# Editing a nanobody against Parabasalia NIF3

The target was NGG1p interacting factor NIF3 from Parabasalia, possibly a single domain of the full protein.

Target sequence: MGEAYCFVTYVPVPQIEQVKEALCAAGAGRIGNYDCCMWQTLGTGQFRPLEGSNPFIGKQNIVEHVEEIKLEMVVTRDKIQDVVAALKKSHPYETPAYQYWLCHIK

The site combined helical residues (Q18, E21, A22 and K88 to S90), strand residues F47 and V66, and loops carrying P14, Q15, P55 to I57, and H91 to E94. The binder was a 116-residue nanobody, numbered sequentially here rather than by an antibody scheme.

Starting design: EVQLVESGGGQVETGGSLRLSCQASGSTSRINVRAWFRQRPGKEREFVATIKLSDGSTTYGSSVKGRFTISRDNAKSTVYLQMNSLKPEDTAVYYCYAFSPGYESWGQGTQVTVSS

This is the structural model for those sequences.
Amino acid sequence: MGEAYCFVTYVPVPQIEQVKEALCAAGAGRIGNYDCCMWQTLGTGQFRPLEGSNPFIGKQNIVEHVEEIKLEMVVTRDKIQDVVAALKKSHPYETPAYQYWLCHIK
Amino acid sequence: EVQLVESGGGQVETGGSLRLSCQASGSTSRINVRAWFRQRPGKEREFVATIKLSDGSTTYGSSVKGRFTISRDNAKSTVYLQMNSLKPEDTAVYYCYAFSPGYESWGQGTQVTVSS
Repeated sequence: MGEAYCFVTYVPVPQIEQVKEALCAAGAGRIGNYDCCMWQTLGTGQFRPLEGSNPFIGKQNIVEHVEEIKLEMVVTRDKIQDVVAALKKSHPYETPAYQYWLCHIK
Repeated sequence: EVQLVESGGGQVETGGSLRLSCQASGSTSRINVRAWFRQRPGKEREFVATIKLSDGSTTYGSSVKGRFTISRDNAKSTVYLQMNSLKPEDTAVYYCYAFSPGYESWGQGTQVTVSS
């Protein structure tokens, strides 16, 4: 109780369960005597490939839209590096988007 | 434009083993992830195993971890699923899968039946 990280990442729909399992195993979402505490929201991500990219779908300078899950959870300071490593291993992207910031929890 | 063809399905007794293969053709050089999913009778499709082609990292579903192994042969654009210690609940249609950002492709599926 006190301070922990709020952690957010974005996962393509078919891979959401494998990513959640990996993050939970690394300690994400532990709150007292509950674990795997996570929130997800279905949404639409977008990107525009620029020069030097090698996208499978889409063309340079055209915005593409993809269906993704926004996944949110709390991560204690002592687990943050393990959680980031687990994300990078399980996420289908080579450089997955994620953010975390310090917050107060009860 | 990636075509996936599974093979190696069939019937096997409880405790037995099978090896599934999935050969990819077409524009395969940009694929990031290859995987196996399955659909058990009356259930939704679920992930079984994944492999990232960049570094060989693997992830397994909890019900198959320790019994199934995903592997690859990049020269043949082929991914394998070695299934050991098979149980009746492993009976399903197994689909291979390929993914890159903004793209996915599924195979037609191969039936695996585990008899008691």

At the start, the binder's CDR1 lay against target F56, its CDR2 hydrogen-bonded to the stretch from target K88 to E94, and its CDR3 covered target P92, Y93 and nearby loops. All structures and binding outcomes here were computed, and none was measured. Edits always refer to binder residues.

## 1. T58→Y/G102→R

Our model suggested that T58→Y/G102→R hindered recognition of the target. T58 in CDR2 had only grazed target K89, and G102 in CDR3 had grazed target I57 and V66. With both enlarged, the binder had no reliable placement, so neither edit could be blamed individually. The starting design remained the running best.

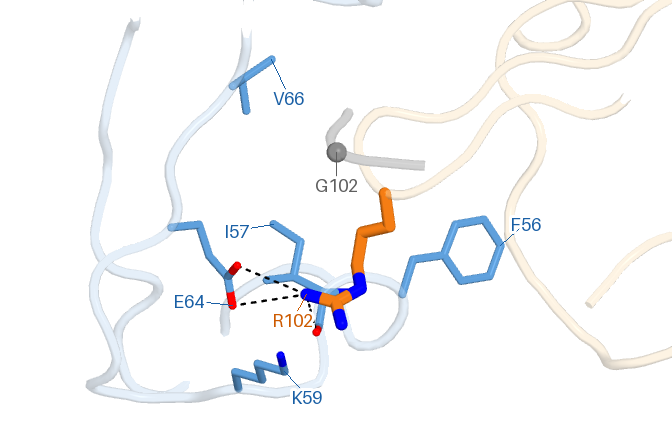
G102→R, with the old residue in gray, the new one in orange, and target F56, I57, E64 and V66 in blue. These views use one predicted model apiece and draw its polar contacts as dashes; the description keeps to bonds found in a majority of the models.

## 2. S54→R

The S54→R variant's predicted affinity increased. In CDR2, serine's hydrogen bond to target E94 gave way to a salt bridge, with the arginine also lying against the glutamate. Binder K52 gained a hydrogen bond to the backbone of target K89. A long, positive side chain plausibly suited this acidic spot, and the edit was carried forward.

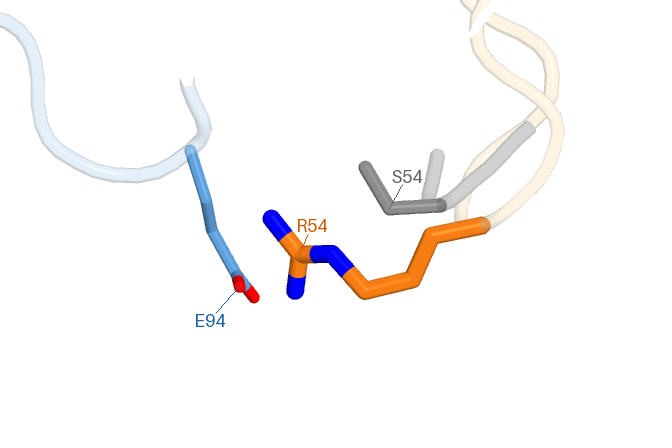
S54→R beside target E94.

## 3. D55→T/T59→Y

By the model's reckoning, D55→T/T59→Y was a stronger binder than the running best. In CDR2, T59 had merely brushed target K89 and S90, whereas tyrosine rested against both and reached target Q18 and A22. D55 had made no steady contact, and threonine just touched target E94.

Framework S62 gained a hydrogen bond to target E21, while binder K52 lost its new one to target K89. The ring's broader footprint may have helped, as may removing a negative charge near target E94. Both edits were kept.

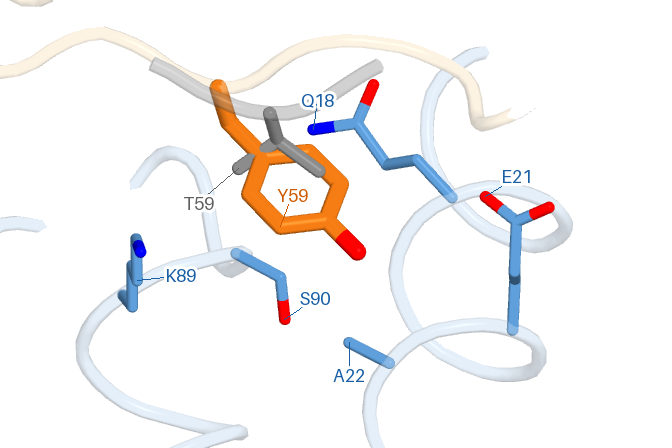
T59→Y with target Q18, A22, K89 and S90.

## 4. F99→Y

The F99→Y substitution reduced predicted affinity. The CDR3 ring still sat against target P12, P92 and Y93, and it added a hydrogen bond to Y93, so the contacts did not explain the loss. Burying a hydroxyl can cost more than its bond repays, but that was only a possibility. F99 stayed.

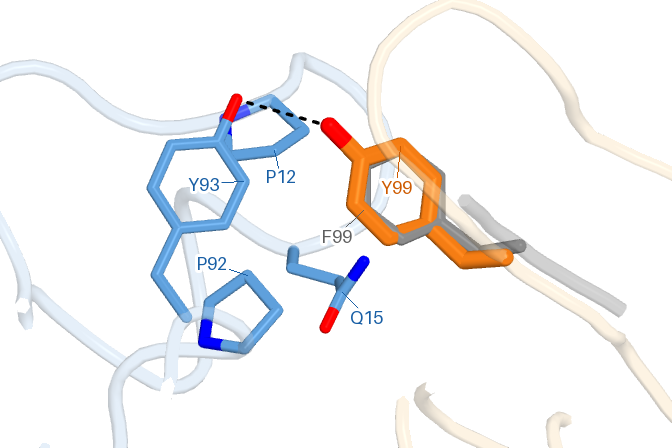
F99→Y among target P12, Q15, P92 and Y93.

## 5. V33→F/R34→M/R54→S/Y59→T

Our model suggested that V33→F/R34→M/R54→S/Y59→T greatly hindered recognition. No dependable complex emerged. The reversions removed the salt bridge to target E94 and the ring against the target's helices. In CDR1, a bulky phenylalanine replaced the valine touching target P92, while R34 had made no steady contact. Any of these could have mattered, and all were discarded.

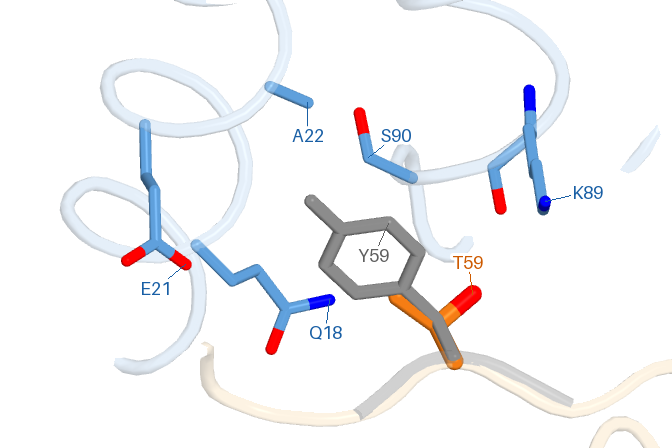
Y59→T laid onto the earlier design's pose, near target Q18, A22, K89 and S90.

## 6. N32→L/Y59→F/F99→S/S100→D

The N32→L/Y59→F/F99→S/S100→D variant's predicted affinity fell sharply, and its position on the target was uncertain. Serine removed the ring lying on target P92 and Y93, and aspartate put a charge where S100 had met target F56. Both seemed poor matches for a nonpolar surface. However, their effects could not be separated from losing the Y59 hydroxyl or replacing N32, which had no steady contact. Nothing was kept.

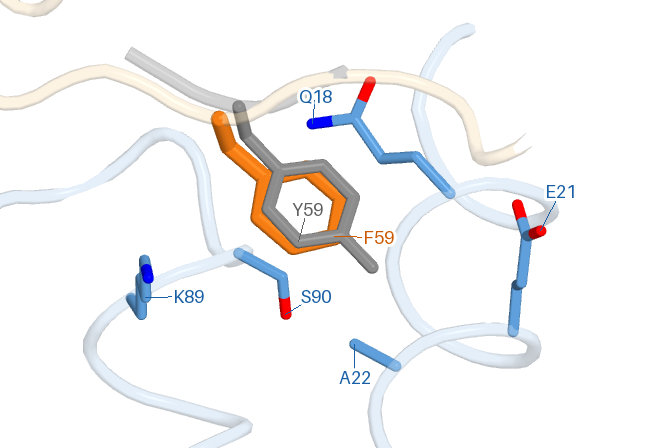
Y59→F with target Q18, A22, K89 and S90.

## 7. I31→Y/N32→P/V33→G/S100→A

By the model's reckoning, I31→Y/N32→P/V33→G/S100→A bound more strongly than the running best. Positions 31 and 32 made no steady contact before or after. Glycine gave up valine's contact with target P92, and position 100 left target F56 to skim target Y93.

Elsewhere, binder F37 and F99 picked up target Q15, and binder K52 settled against target E94. Binder Y59 lost target Q18, and F99 lost target P12. Since the edited residues hardly touched the target, the gain may have come from reshaped loops and a shifted fit. All four edits were carried forward.

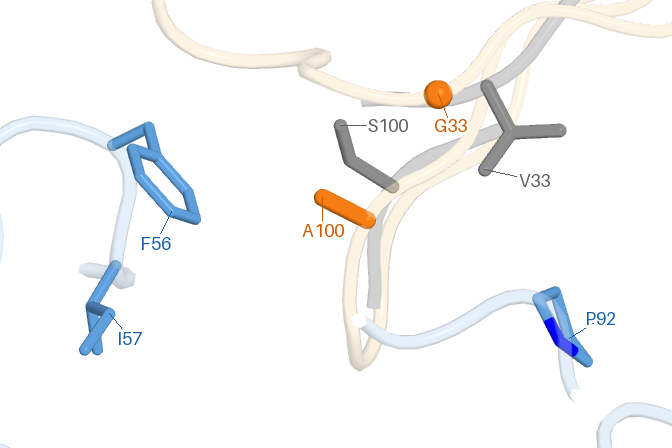
S100→A and V33→G near target F56, I57 and P92.

## 8. T50→G/K52→R/R54→L/Y59→F

The T50→G/K52→R/R54→L/Y59→F substitutions greatly reduced predicted affinity, leaving no trustworthy pose. K52 had hydrogen-bonded to the backbone of target K88, H91 and Y93, an arrangement that arginine's broader tip might not reproduce. Leucine could not replace R54's salt bridge to target E94. The variant also lost T50's light touch on target Q15 and Q18, along with the Y59 hydroxyl. It was dropped with the cause unresolved.

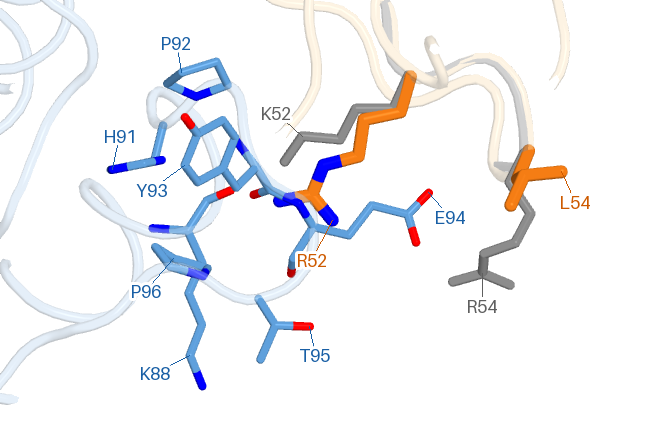
K52→R and R54→L laid onto the earlier design's pose, beside target K88 and H91 to E94.

## 9. G102→Y

Our model suggested that G102→Y hindered recognition. Glycine had only skimmed target H65, V66 and Y93. Tyrosine lay against target F47 and V66 and made a backbone hydrogen bond to target Y93.

Binder Y103 traded target G58 for F56, but binder R54 lost its packing against target E94, and binder F99 lost target Q15. The local gains may have come at the expense of the wider fit, and glycine stayed.

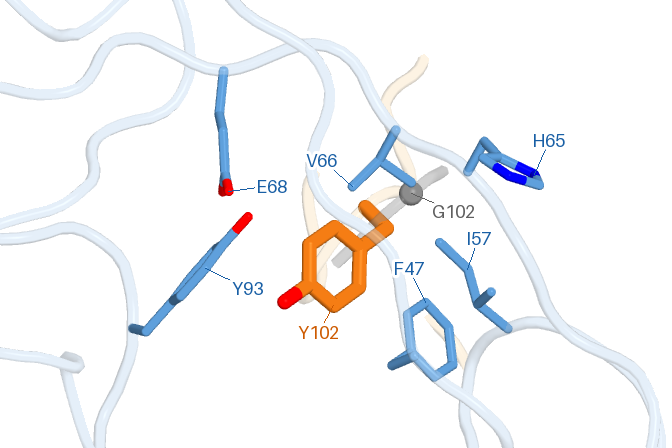
G102→Y with target F47, H65, V66 and Y93.

## 10. R54→K/G102→S

The R54→K/G102→S variant's predicted affinity decreased. Lysine preserved the charge but scarcely reached target E94, losing the salt bridge. Serine made only glancing contact with target F47, E64 and H65. Binder Y59 regained target Q18, while binder F37 lost target Q15. Either lysine's shorter reach or the loss of glycine's flexibility could have been responsible, and neither edit was kept.

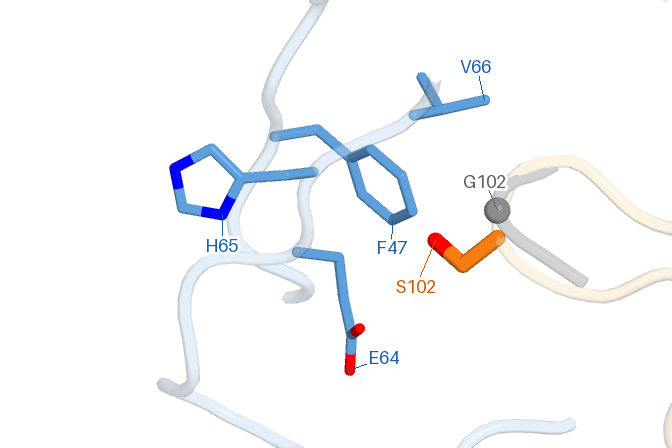
G102→S near target F47, E64, H65 and V66.

## 11. P101→I/G102→E/Y103→R

By the model's reckoning, P101→I/G102→E/Y103→R was a weaker binder than the running best. Isoleucine retained proline's contacts with target F47 and Y93, added target I57 and V66, and bonded through its backbone to Y93. Glutamate met target I57 and hydrogen-bonded to the backbone of target G58. Arginine exchanged tyrosine's contacts with target G58 and E64 for a hydrogen bond to the backbone of target F56.

Binder F37 and F99 both lost target Q15. The native proline and glycine may have shaped CDR3 in a way the new contacts could not make up for. The edits were discarded.

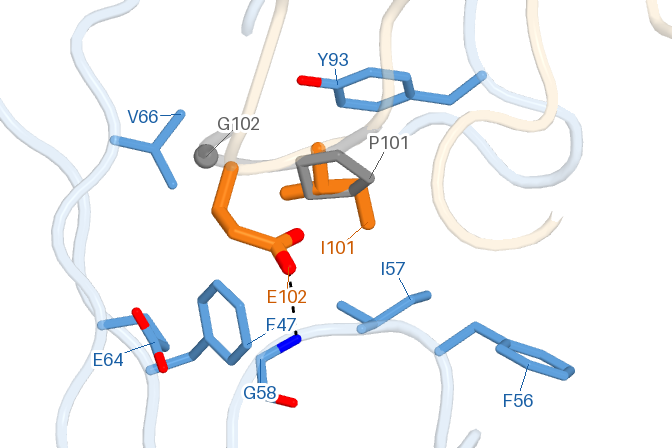
P101→I and G102→E among target F47, I57, G58, V66 and Y93.

## 12. P32→N/T50→V/F99→Y

The P32→N/T50→V/F99→Y substitutions enhanced predicted affinity. The restored asparagine lay against target Y93, where proline had made no steady contact. Valine, like threonine, only grazed target Q15 and Q18. Y99 stayed on target P92 and Y93, gave up Q15, and hydrogen-bonded to the backbone of P92.

Binder T55 now nestled against target E94 and hydrogen-bonded to it. Meanwhile, binder R54 lost its salt bridge, K52 its bond to target Y93, and F37 its contact with target Q15.

F99→Y alone had lowered predicted affinity in variant 4. Here its hydrogen bond had a different partner, so context may have changed its value, or the accompanying edits may have outweighed a cost. All three were carried forward.

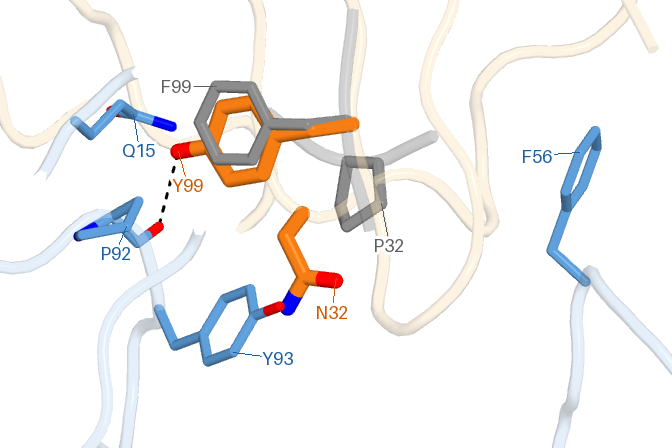
F99→Y and P32→N with target Q15, P92 and Y93.

## 13. K52→R/P101→L

Our model suggested that K52→R/P101→L severely hindered recognition. Leucine touched target F47 and Y93, as proline had. Arginine kept the hydrogen bond to the backbone of target H91 and the contact with E94, but switched from K88 to K89 and no longer lay against P92 and Y93. That pointed to a poorer fit at position 52, although losing proline's rigidity could also have contributed. Both edits were dropped.

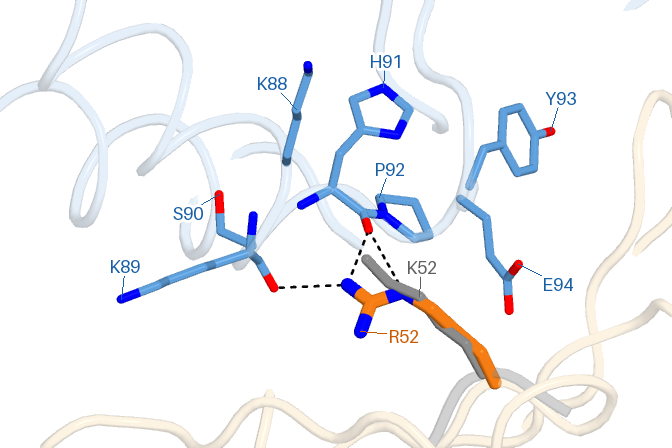
K52→R beside target K88 to E94.

## 14. R30→V/Y103→W

The R30→V/Y103→W variant's predicted affinity was about unchanged. In CDR1, the shorter valine all but lost arginine's contact with target F56. In CDR3, tryptophan covered target F56 as well as I57, which tyrosine had already touched. Binder Y97 gained target Q15. The changes around target F56 may have cancelled out, and the running best stood.

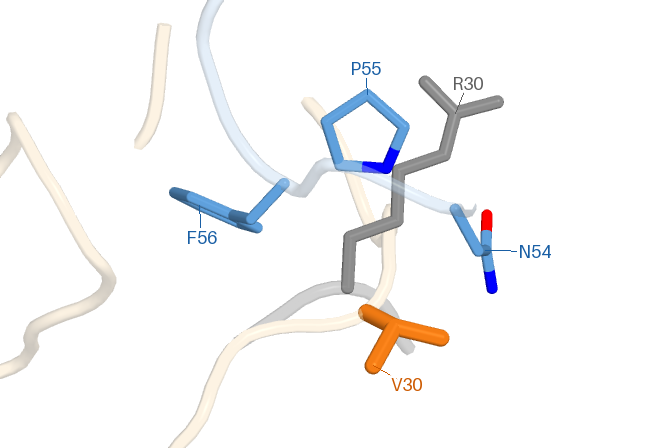
R30→V near target N54, P55 and F56.

## 15. Y59→Q/P101→L/Y103→L/E104→L

By the model's reckoning, Y59→Q/P101→L/Y103→L/E104→L was a far weaker binder than the running best. It could not be placed with confidence. The edits removed the rings against target K89 and S90, F47 and Y93, and I57, and replaced a glutamate that had brushed target P14. Disturbing CDR2 and CDR3 together may have left too little to anchor the binder. None was kept.

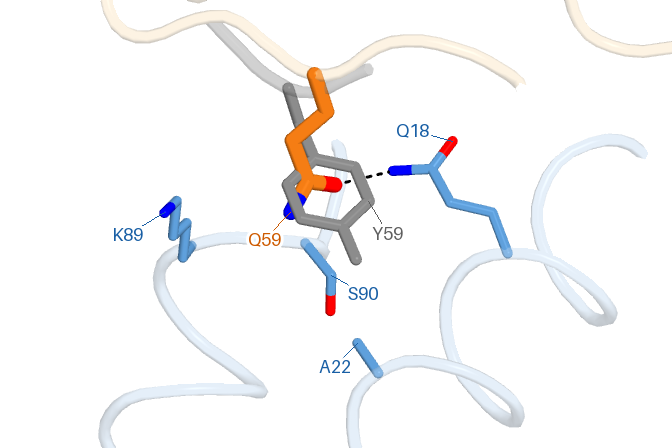
Y59→Q with target Q18, A22, K89 and S90.

## 16. G33→F/T55→D/Y59→T

The G33→F/T55→D/Y59→T substitutions greatly reduced predicted affinity, and no convincing pose was found. Aspartate put a negative charge where T55 had hydrogen-bonded to target E94, inviting repulsion. Threonine removed the ring on target K89 and S90, and phenylalanine added bulk where glycine had made no steady contact. These were plausible but untested explanations, and the variant was dropped.

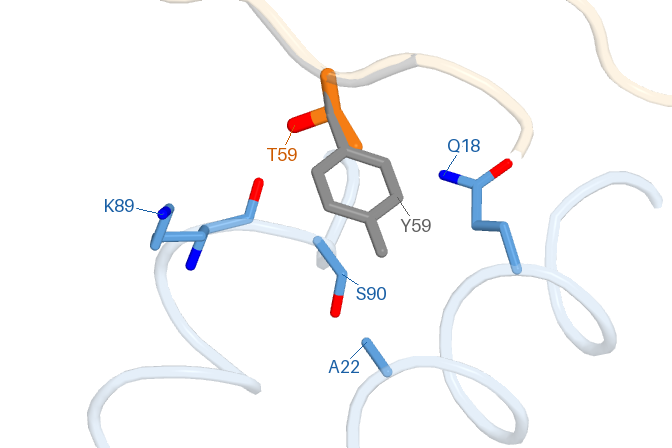
Y59→T laid onto the earlier design's pose, beside target Q18, A22, K89 and S90.

## The final design

The best design overall was variant 12: EVQLVESGGGQVETGGSLRLSCQASGSTSRYNGRAWFRQRPGKEREFVAVIKLRTGSTYYGSSVKGRFTISRDNAKSTVYLQMNSLKPEDTAVYYCYAYAPGYESWGQGTQVTVSS

It differed from the start by I31→Y/V33→G/T50→V/S54→R/D55→T/T59→Y/F99→Y/S100→A. It was predicted to bind far better than the starting design, with moderate confidence in the modelled interface.

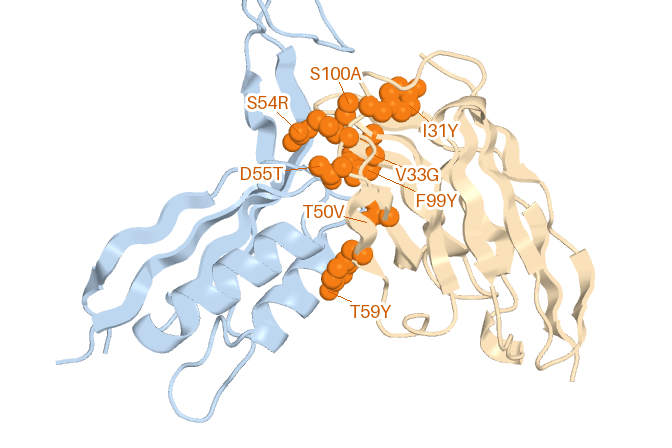
The whole final complex, with the target in pale blue, the binder in pale orange, and side chains that differ from the start as orange spheres.

## What this target wants from a binder

The predictions favored a firm CDR2 hold on target K88 to E94. That meant lysine at binder position 52 to bond with the target's backbone, arginine at 54 and neutral threonine at 55 beside target E94, and tyrosine at 59 against target K89 and S90. Only the arginine's benefit was isolated, and its salt bridge was absent from the final model. Every variant that replaced K52 or Y59 fared far worse, though always with other edits.

In CDR3, the predictions favored an aromatic ring at 99 over target P92 and Y93, proline at 101 against target F47 and Y93, glycine at 102, and an aromatic at 103 on target I57. Binder R30 on target F56, N32 on target Y93, and S62 bonded to target E21 lined the edges. Binder F37, Y97 and W106 gathered around target P14, and binder F47 met target Q18.

The changes to avoid, on these predictions, were a side chain at 102 and, more tentatively, bulk at 33, arginine at 52, an acid near target E94, or replacement of P101. Extra contacts at an edited position did not reliably raise predicted affinity, so each edit had to be judged across the whole interface.